The target is a bacterial Cu-Zn superoxide dismutase, and the binder is a 63-residue miniprotein.

Target sequence: MKKLPVIFTSFILSISTSYAAEVIAKIYTTDGSHQLLGQVVFKDTEYGLLISPDLKDLPPGPHGLHLHQHPDCGDKGMEAGGHFDPQKTGTHRGPYGQGHLGDLPVLYVNKNGTANTITLAPRLKTSNLQNMSVMIHAGGDNYSDNPELGGGGARIACGVINKD

Starting binder: QEEEQEEEELEILIKIYITYYKERKKYKKKGDSEEDAAAAANLKDQMKNILEIILFALKKRLQ

Here is the predicted structure of the unmutated complex.
Amino acid sequence: MKKLPVIFTSFILSISTSYAAEVIAKIYTTDGSHQLLGQVVFKDTEYGLLISPDLKDLPPGPHGLHLHQHPDCGDKGMEAGGHFDPQKTGTHRGPYGQGHLGDLPVLYVNKNGTANTITLAPRLKTSNLQNMSVMIHAGGDNYSDNPELGGGGARIACGVINKD
Amino acid sequence: QEEEQEEEELEILIKIYITYYKERKKYKKKGDSEEDAAAAANLKDQMKNILEIILFALKKRLQ
């Protein structure tokens, strides 16, 4: 049985898709050069916040990735403040735990310095992202308080998310 | 429309699971450092959480 494709070509009139909300953060180095490294795209899904990095020129390996409470990457990222913690948990537990809401899945950087691995943060929506910053840390993240804040350490790249 | 979006999201979840599996293999092969062991354990926990979401999504589709 063969298809009749000609009949179907003129039927797509309108797609009543509500666009899933999408937020883009441009990411720059914090070292004063303000080198653009690329972007991270955040998108709502039924299962949480989809995180799609498109970054380059980063050190290979795992890096801590967090939402910080202020939309300000100044002073080598220190103006961003601490990890987003609206429930005042005071704990660092990663994306599936019950600590800082801003604790995202680790950013994985390939040997060639690119980061393009999609991850999911189940506790977040794009509506949570307004007026914050996205921070990439020098070290990784073991999703615990020991070492402090999961071990990320220095803030090496940052992007501001403005309200819109 | 809704069924197509659910299928796309399920495929993305499966890709995330596979990605975590591949990343975990890197740290298991590197061997013995406490940092590598912690990374492998962390990725195993993430795989478990993503799998639970996948199973929930599949159950919803089969109902």

The binder lays two helices across a surface of strands and loops. At one end of the site, the target's Thr45, Glu46 and Tyr47 meet the start of helix 1 and the end of helix 2. The middle is largely nonpolar, with the target's Leu50, Ile118, Thr119 and Leu120. Farther along, its loops present Pro62, Tyr96, Tyr108 and Tyr143. The structures and the effects on binding all come from prediction, so take them as plausible estimates rather than measurements.

## Trial 1: positions 13, 43, 49 and 56

The swaps are Leu13→Lys, Leu43→Ala, Asn49→Lys and Phe56→Gln. In the starting binder, Leu13 rests on the target's Tyr47, Leu43 on its Tyr108 and Asn49 on its Tyr96, while Phe56 grazes Tyr47.

The variant ranks far worse and cannot be placed reliably on the target. Stripping nonpolar surface away from the tyrosines is a plausible cause, though no single swap can be blamed.

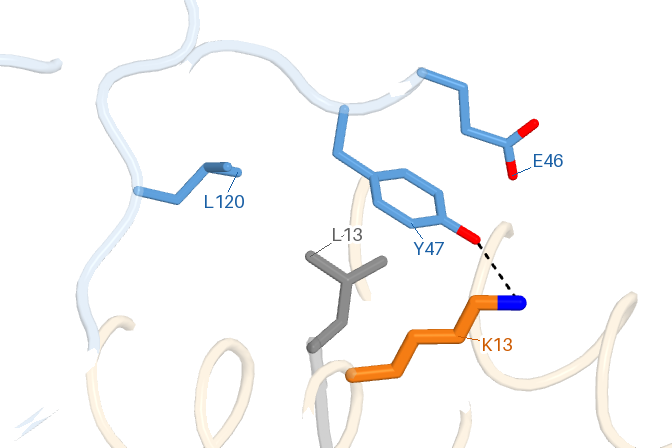
Leu13→Lys beside the target's Glu46, Tyr47 and Leu120, with the old side chain gray, the new one orange and target residues blue. Only one of the repeated predictions is pictured each time, with dashes for its possible hydrogen bonds; only those that persist from model to model count as bonds in the text.

## Trial 2: positions 9, 16, 23 and 57

Here the changes are Glu9→Gln, Ile16→Val, Glu23→Arg and Ala57→Val. The binder's Glu9 lies against the target's Thr45 and Tyr47 and hydrogen-bonds to the backbone of the target's Glu46, close to that residue's negative charge. Ile16 touches target Ile118, Glu23 brushes target Tyr108, and Ala57 sits on target Tyr47.

Predicted binding is much worse, with no dependable pose. Valine may be too short at 16 or too broad at 57, and any relief of charge repulsion at 9 does not rescue the set.

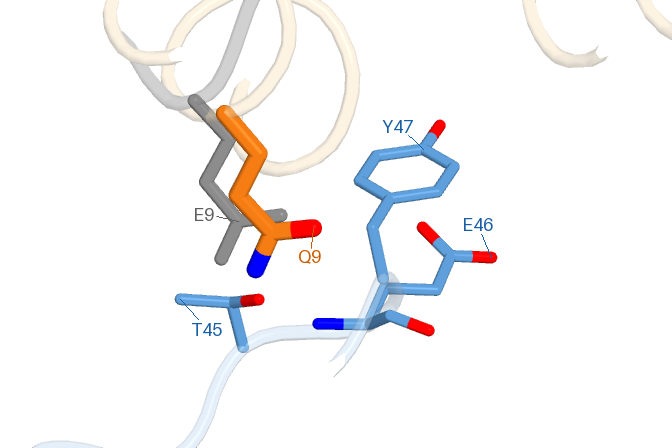
Glu9→Gln with the target's Thr45, Glu46 and Tyr47.

## Trial 3: positions 13 and 50

Leu13→Phe is paired with Ile50→Met. The leucine contacts the target's Tyr47, and the isoleucine its Leu120.

The modelled interaction gets stronger, and this becomes the parent sequence, the design on which further swaps are made. Phe13 spans the target's Thr45, Tyr47 and Leu120, while Met50 stays on Leu120. The ring probably fills this nonpolar patch more fully than leucine, although the methionine may contribute too.

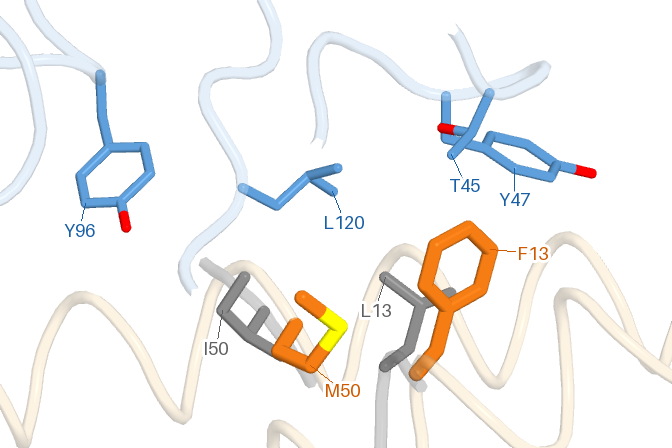
Leu13→Phe and Ile50→Met with the target's Thr45, Tyr47, Tyr96 and Leu120.

## Trial 4: positions 12, 35, 42 and 57

This trial combines Ile12→Arg, Glu35→Leu, Asn42→Tyr and Ala57→Gly. Ile12 leans on the target's Leu50, and Glu35 skims its Pro62, Gly139 and Gly140. Asn42 hydrogen-bonds to the backbone of target Asp141 and touches Tyr143, and Ala57 meets target Tyr47.

The combination ranks far below the parent, and its position on the target is uncertain. There are several suspects: a charge against a leucine, a large ring replacing a compact hydrogen-bonding group, and a glycine that may loosen the helix.

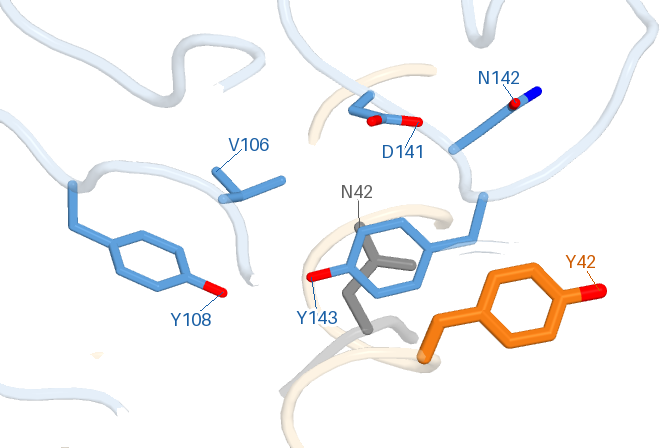
Asn42→Tyr, laid onto the parent's pose, near the target's Tyr108, Asp141, Asn142 and Tyr143.

## Trial 5: positions 9, 42, 49 and 50

The swaps are Glu9→His, Asn42→Trp, Asn49→Gln and Met50→Val. In the parent, Glu9 engages the target's Thr45 and Glu46 backbone, Asn42 its Asp141 backbone and Tyr143, Asn49 its Tyr96, and Met50 its Leu120.

Predicted affinity decreases sharply. The pose shifts, with Trp42 on the target's Val106, Tyr108 and Thr117, Gln49 on its Tyr143 and Val50 on its Tyr96. His9 finds no lasting partner, and Phe13 and Tyr27 lose contacts. The new packing seems a poor trade for the backbone hydrogen bonds at both ends of the site.

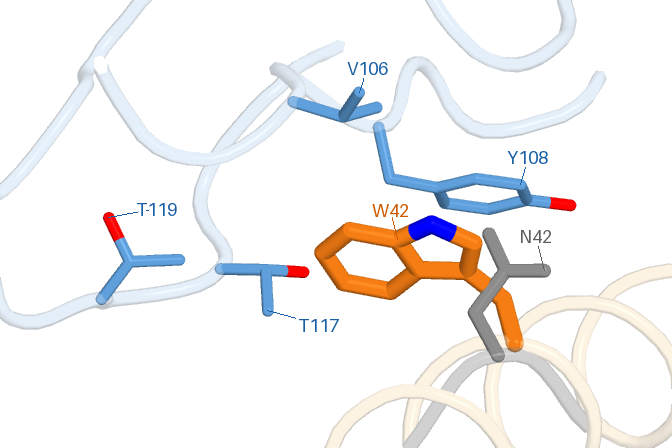
Asn42→Trp, with the old binder laid onto the new pose, beside the target's Val106, Tyr108, Thr117 and Thr119.

## Trial 6: position 38

Ala38→Gln changes a residue that only just reaches the target's Asn142.

This variant is predicted to bind better and becomes the parent sequence. Gln38 settles against Asn142, and the binder's Asp45 gains contact with target Tyr96, although binder Gln46 loses its hydrogen bond to target Tyr143. A longer, neutral polar side chain likely suits this loop because it closes a gap while tolerating water.

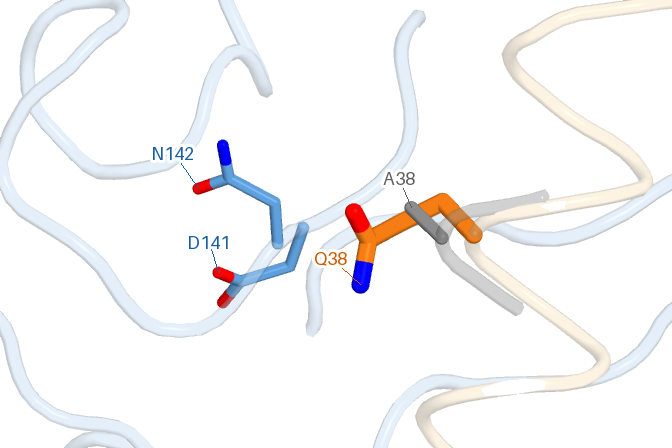
Ala38→Gln with the target's Asp141 and Asn142.

## Trial 7: position 39

Next door, Ala39→Ile replaces a methyl group that sits against the target's Pro62.

The swap is predicted to be very harmful. Ile39 still touches the proline, but binder Asp45 comes off target Tyr96 and binder Gln46 no longer rests on target Tyr108. The extra bulk may prop helix 2 away from the surface.

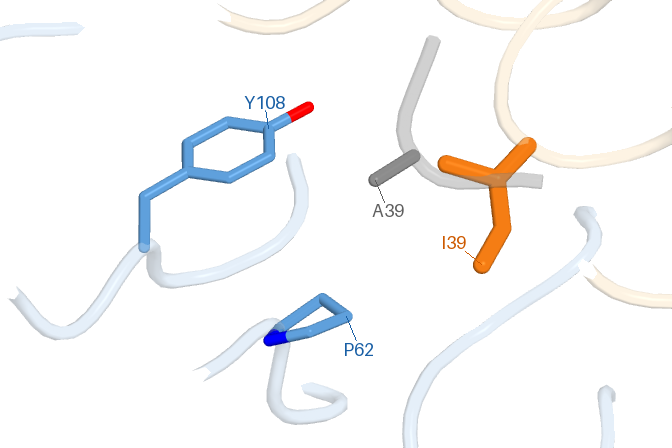
Ala39→Ile with the target's Pro62 and Tyr108.

## Trial 8: positions 19 and 20

Thr19→Lys and Tyr20→Lys alter neighbours on helix 1. Thr19 makes glancing contact with the target's Thr117, and Tyr20 lies over its Thr119.

The pair ranks much worse, leaving no trustworthy pose. A flexible, charged lysine is presumably a poor substitute for a flat ring over the strand, though the swap at 19 could share the blame.

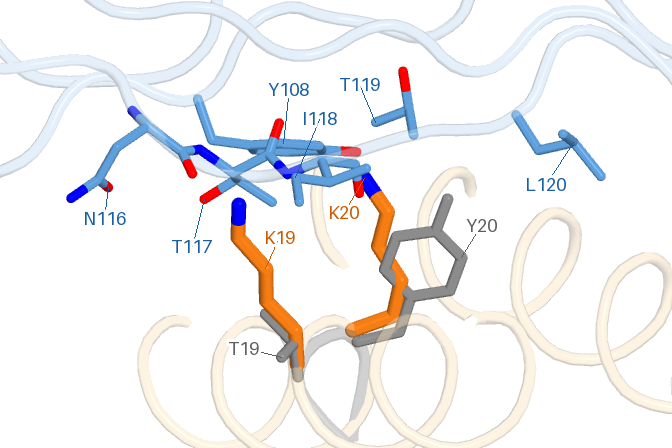
Tyr20→Lys and Thr19→Lys, laid onto the parent's pose, near the target's Thr117, Ile118 and Thr119.

## Trial 9: positions 6 and 35

Glu6→Leu goes in with Glu35→Asp. The binder's Glu6 is near the like charge of the target's Glu46, and Glu35 rests against target Pro62.

The design is predicted to bind far worse, and no convincing complex emerges. The contacts do not explain so large a drop, since removing a repulsion would normally help. Aspartate's shorter reach and weaker liking for helices are possibilities.

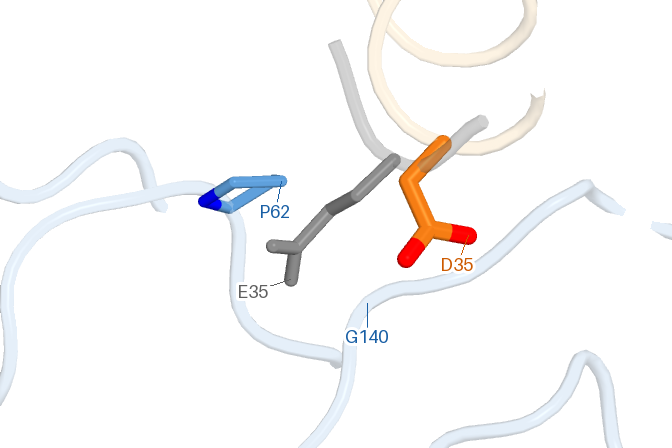
Glu35→Asp with the target's Pro62 and Gly140.

## Trial 10: position 43

Leu43→Met exchanges one nonpolar side chain for another where the binder meets the target's Tyr108.

Predicted affinity decreases steeply, and the pose becomes unreliable. With only one swap, the cause is this position. Leucine's branched shape may fit the ring, or brace the helices, in a way that flexible methionine cannot. The alanine in trial 1 is consistent with that.

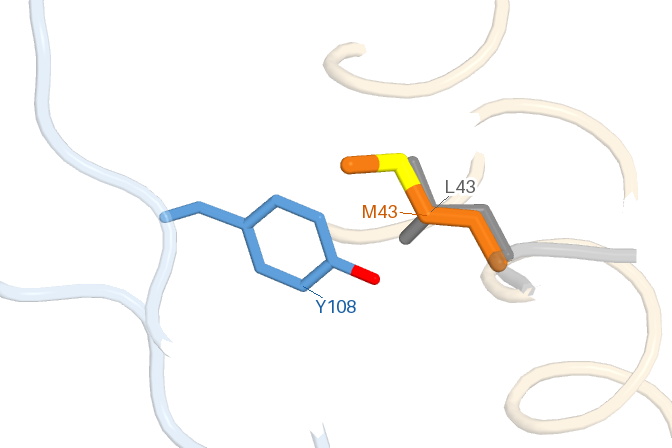
Leu43→Met, laid onto the parent's pose, beside the target's Tyr108.

## Trial 11: positions 23 and 56

The swaps are Glu23→Gln and Phe56→Lys. In the current parent, Glu23 has no regular partner on the target, while Phe56 lies against the target's Tyr47.

The result ranks better, and both swaps enter the parent sequence. Gln23 touches the target's Tyr108 and hydrogen-bonds to its Thr117, whereas Lys56 only brushes Tyr47. Binder Tyr20 gains contact with Thr117 and a hydrogen bond to the target's Ile118 backbone, Ile53 reaches target Leu120, and Tyr27 leaves target Pro62. A neutral amide probably tucks in more easily than a carboxylate, though the swaps are not tested apart. Evidently the ring at 56 can be spared.

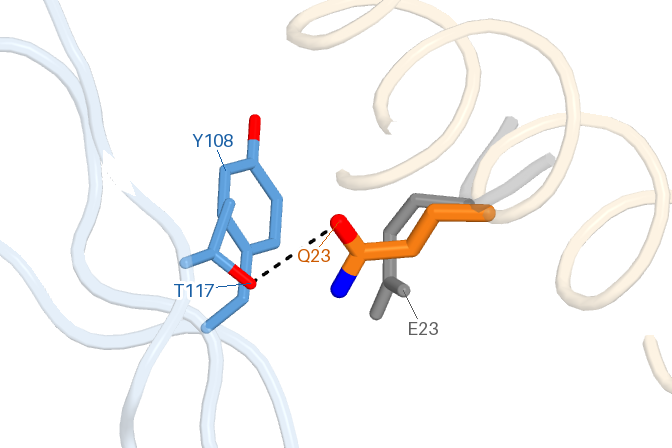
Glu23→Gln with the target's Tyr108 and Thr117.

## Trial 12: positions 3, 42, 45 and 46

This trial makes Glu3→Gln, Asn42→Thr, Asp45→Ile and Gln46→Glu in the binder. Glu3 is clear of the target. Asn42 holds the target's Asp141 backbone and touches its Tyr143, Asp45 meets its Tyr96, and Gln46 lies against its Tyr96 and Tyr108, hydrogen-bonding to the latter.

Predicted affinity increases, and all four swaps are carried into the parent sequence. Gln3 stays clear, and Thr42 preserves the asparagine's contacts. Ile45 covers the target's Tyr96 and Tyr143, while binder Glu46 nestles among these and Tyr108, hydrogen-bonding to Tyr108 and Tyr143. Elsewhere, Ile16 gains target Thr119, Tyr20 loses its recent gains, and Glu35 leaves target Pro62. Better coverage of the tyrosine rings is a plausible reason, but the credit belongs to the set.

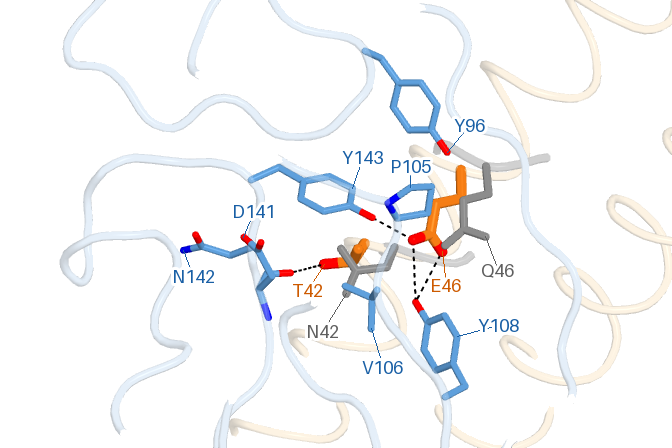
Gln46→Glu and Asn42→Thr with the target's Tyr96, Tyr108, Asp141 and Tyr143.

## Trial 13: positions 27 and 57

Tyr27→Pro and Ala57→Leu fall at opposite ends of the interface. Tyr27 now rests on the target's Tyr108, and Ala57 on its Tyr47.

The modelled interaction gets weaker. Leu57 keeps the Tyr47 contact, but Pro27 stays off the target, and Gln23 loses its hydrogen bond to target Thr117. Binder Thr19 moves onto that threonine, and binder Glu2 approaches the like charge of target Glu46. Proline lacks a backbone NH and may distort helix 1, though the larger residue at 57 could also matter.

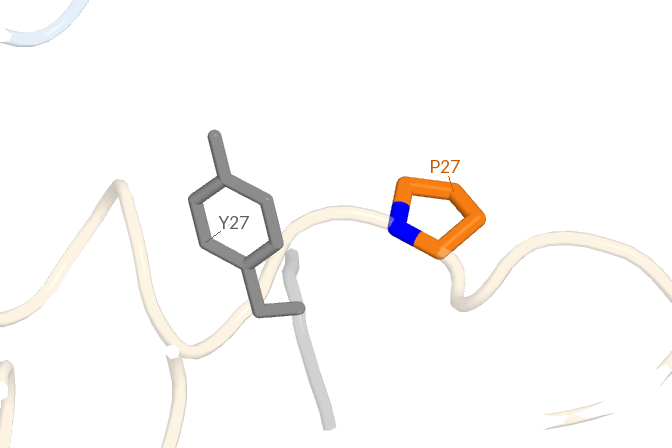
Tyr27→Pro, with the old binder laid onto the new pose and no target residue close enough to draw.

## Trial 14: positions 26 and 44

Lys26→Glu and Lys44→Glu reverse two binder charges, neither in sustained contact with the target.

The variant ranks about the same, so the parent stands. Both glutamates remain off the interface, with some reshuffling around the target's Tyr96 and Tyr108. These positions are presumably too far from the target for their charge to count.

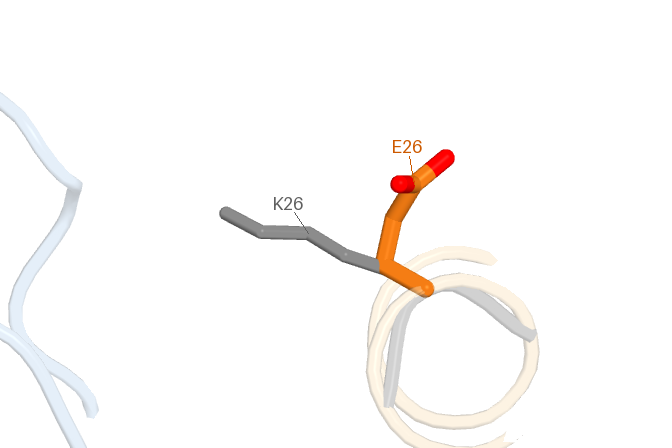
Lys26→Glu, with the old binder laid onto the new pose and no target residue near enough to show.

## Trial 15: positions 21 and 44

Lys44→Glu now accompanies Tyr21→Lys. Neither original side chain engages the target.

The pair is predicted to be harmless, with no gain, and is not kept. Neither new residue reaches the target, while binder Glu46 gains a hydrogen bond to target Tyr96 and eases off Tyr108. Unlike its neighbour Tyr20, Tyr21 lies outside the interface, which probably explains the tolerance.

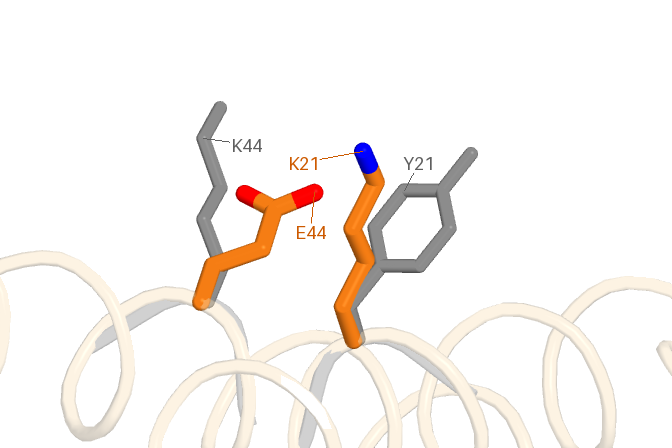
Tyr21→Lys and Lys44→Glu, with no target residue within drawing range.

## Trial 16: positions 9 and 42

Glu9→Arg and Thr42→Lys change two residues that hydrogen-bond to the target's backbone, at its Glu46 and Asp141. They also touch its Thr45 and Tyr143, respectively.

The design ranks far worse. The pose shifts, Arg9 hardly reaches target Glu46, and Lys42 lies along target Asn142 and Tyr143. Both backbone hydrogen bonds are gone, and Phe13, Ile16 and Gln23 lose contacts. Positive charges near acidic residues look attractive on paper, but here the backbone bonds seem to matter more.

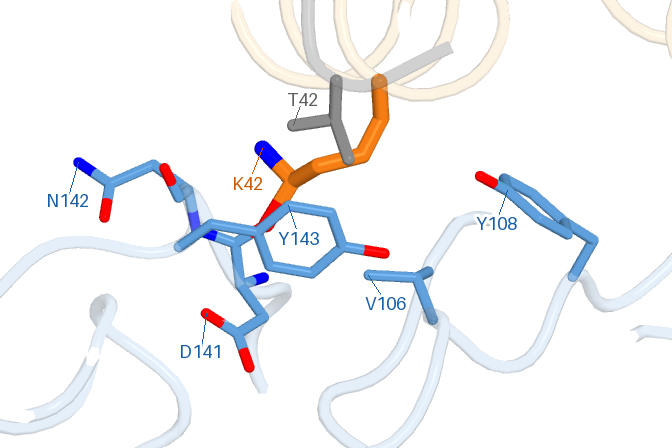
Thr42→Lys with the target's Tyr108, Asp141, Asn142 and Tyr143.

## Trial 17: positions 39 and 46

The binder receives Ala39→Phe and Glu46→Lys. Ala39 is in light contact with the target's Pro62 and Tyr108, and Glu46 sits among its Tyr96, Tyr108 and Tyr143, hydrogen-bonding to the last two.

This is predicted to bind worse. Phe39 spreads over the target's Pro62, Val106 and Tyr108, while Lys46 touches its Tyr96 and Pro105 and hydrogen-bonds to its Val106 backbone. However, Thr42 loses its bond to target Asp141, and Leu43 comes off Tyr108. As in trial 7, bulk at 39 may displace helix 2, though the lysine could contribute.

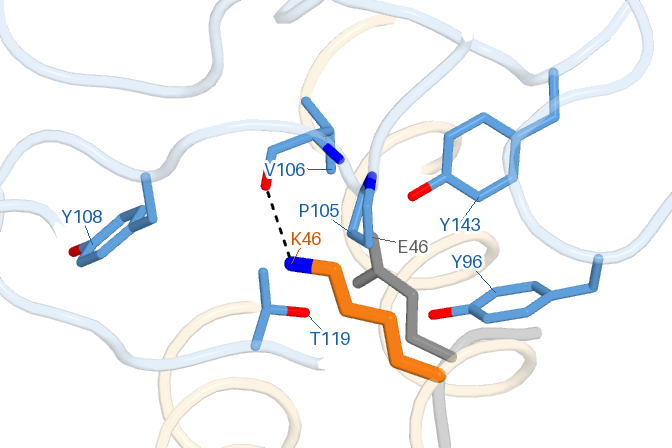
Glu46→Lys in the binder, with the target's Tyr96, Pro105, Val106, Tyr108 and Tyr143.

## Trial 18: position 1

Gln1→Asn shortens the binder's first residue, which makes no persistent contact with the target.

Predicted affinity is essentially unchanged, and the parent is retained. Asn1 also stays clear, as one might expect at a loose terminus.

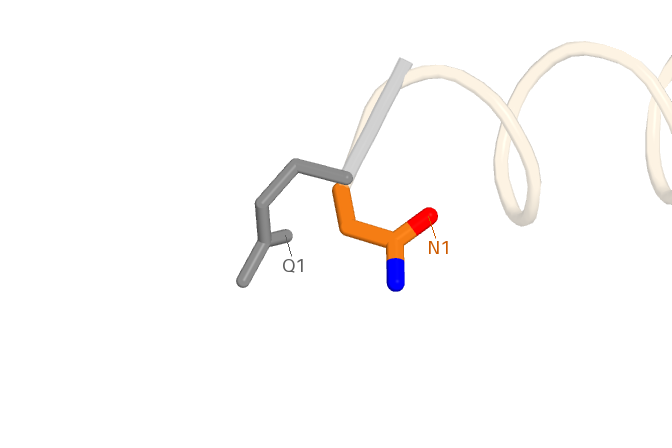
Gln1→Asn, with no target residue close enough to draw.

## Trial 19: position 46

Glu46→Ala trims the binder side chain that contacts the target's Tyr96, Tyr108 and Tyr143 and hydrogen-bonds to the latter two.

The swap ranks about level with the parent and is not adopted. Ala46 only grazes Tyr96. On helix 1, Tyr20 and Gln23 draw against the target's Thr117 and Tyr20 bonds to its Ile118 backbone, while Gln23 and Tyr27 slip off Tyr108. The glutamate's hydrogen bonds may merely repay the cost of taking a charge out of water, or helix 1 may compensate. Either way, the glutamate is unlikely to explain the gain in trial 12, or its loss alone the drop in trial 17.

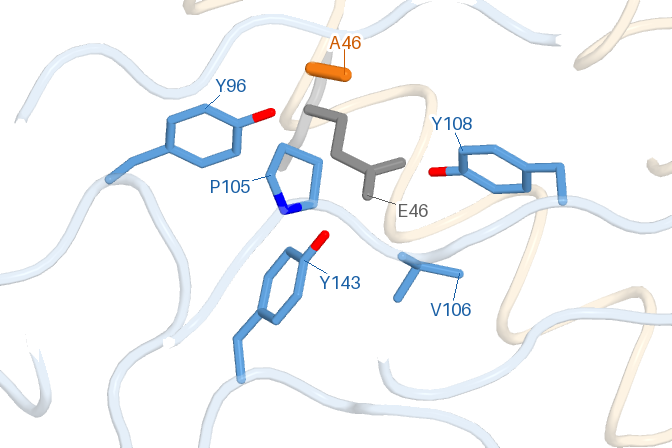
Glu46→Ala in the binder, with the target's Tyr96, Tyr108 and Tyr143.

## The resulting design

The best design is the one from trial 12, which ranks far better than the start and has a confidently predicted interface. It carries Glu3→Gln, Leu13→Phe, Glu23→Gln, Ala38→Gln, Asn42→Thr, Asp45→Ile, Gln46→Glu, Ile50→Met and Phe56→Lys.

Final binder: QEQEQEEEELEIFIKIYITYYKQRKKYKKKGDSEEDAQAAATLKIEMKNMLEIILKALKKRLQ

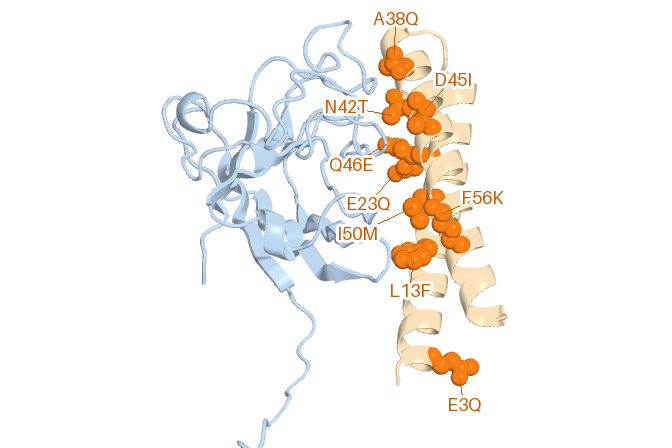
The whole final complex, with the target pale blue, the binder pale orange and side chains that differ from the start as orange spheres.

## What this target wants

The predictions favor nonpolar cover from the target's Tyr47 across its Leu50, Ile118, Thr119 and Leu120, supplied by the binder's Ile12, Phe13, Ile16, Tyr20, Met50 and Ile53. Among the target's loop tyrosines, they favor leucine at binder position 43 against Tyr108 and, less certainly, isoleucine at 45 against Tyr96 and Tyr143.

Around this core, the favored polar residues are glutamine at binder position 38 against target Asn142 and probably glutamine at 23 against target Thr117. Glutamate at 9 and a compact threonine or asparagine at 42 bond to the target's backbone and seem worth keeping, although the evidence comes from combined swaps. Binder positions 1, 21, 26 and 44 look tolerant, and 46 accepts alanine despite the glutamate's extensive contacts.

The clearest things to avoid are added bulk at binder position 39 and even a conservative methionine at 43. More tentatively, the predictions disfavor large residues at 42, positive charges at 12, 13 or 20, proline at 27, and departures from alanine at 57.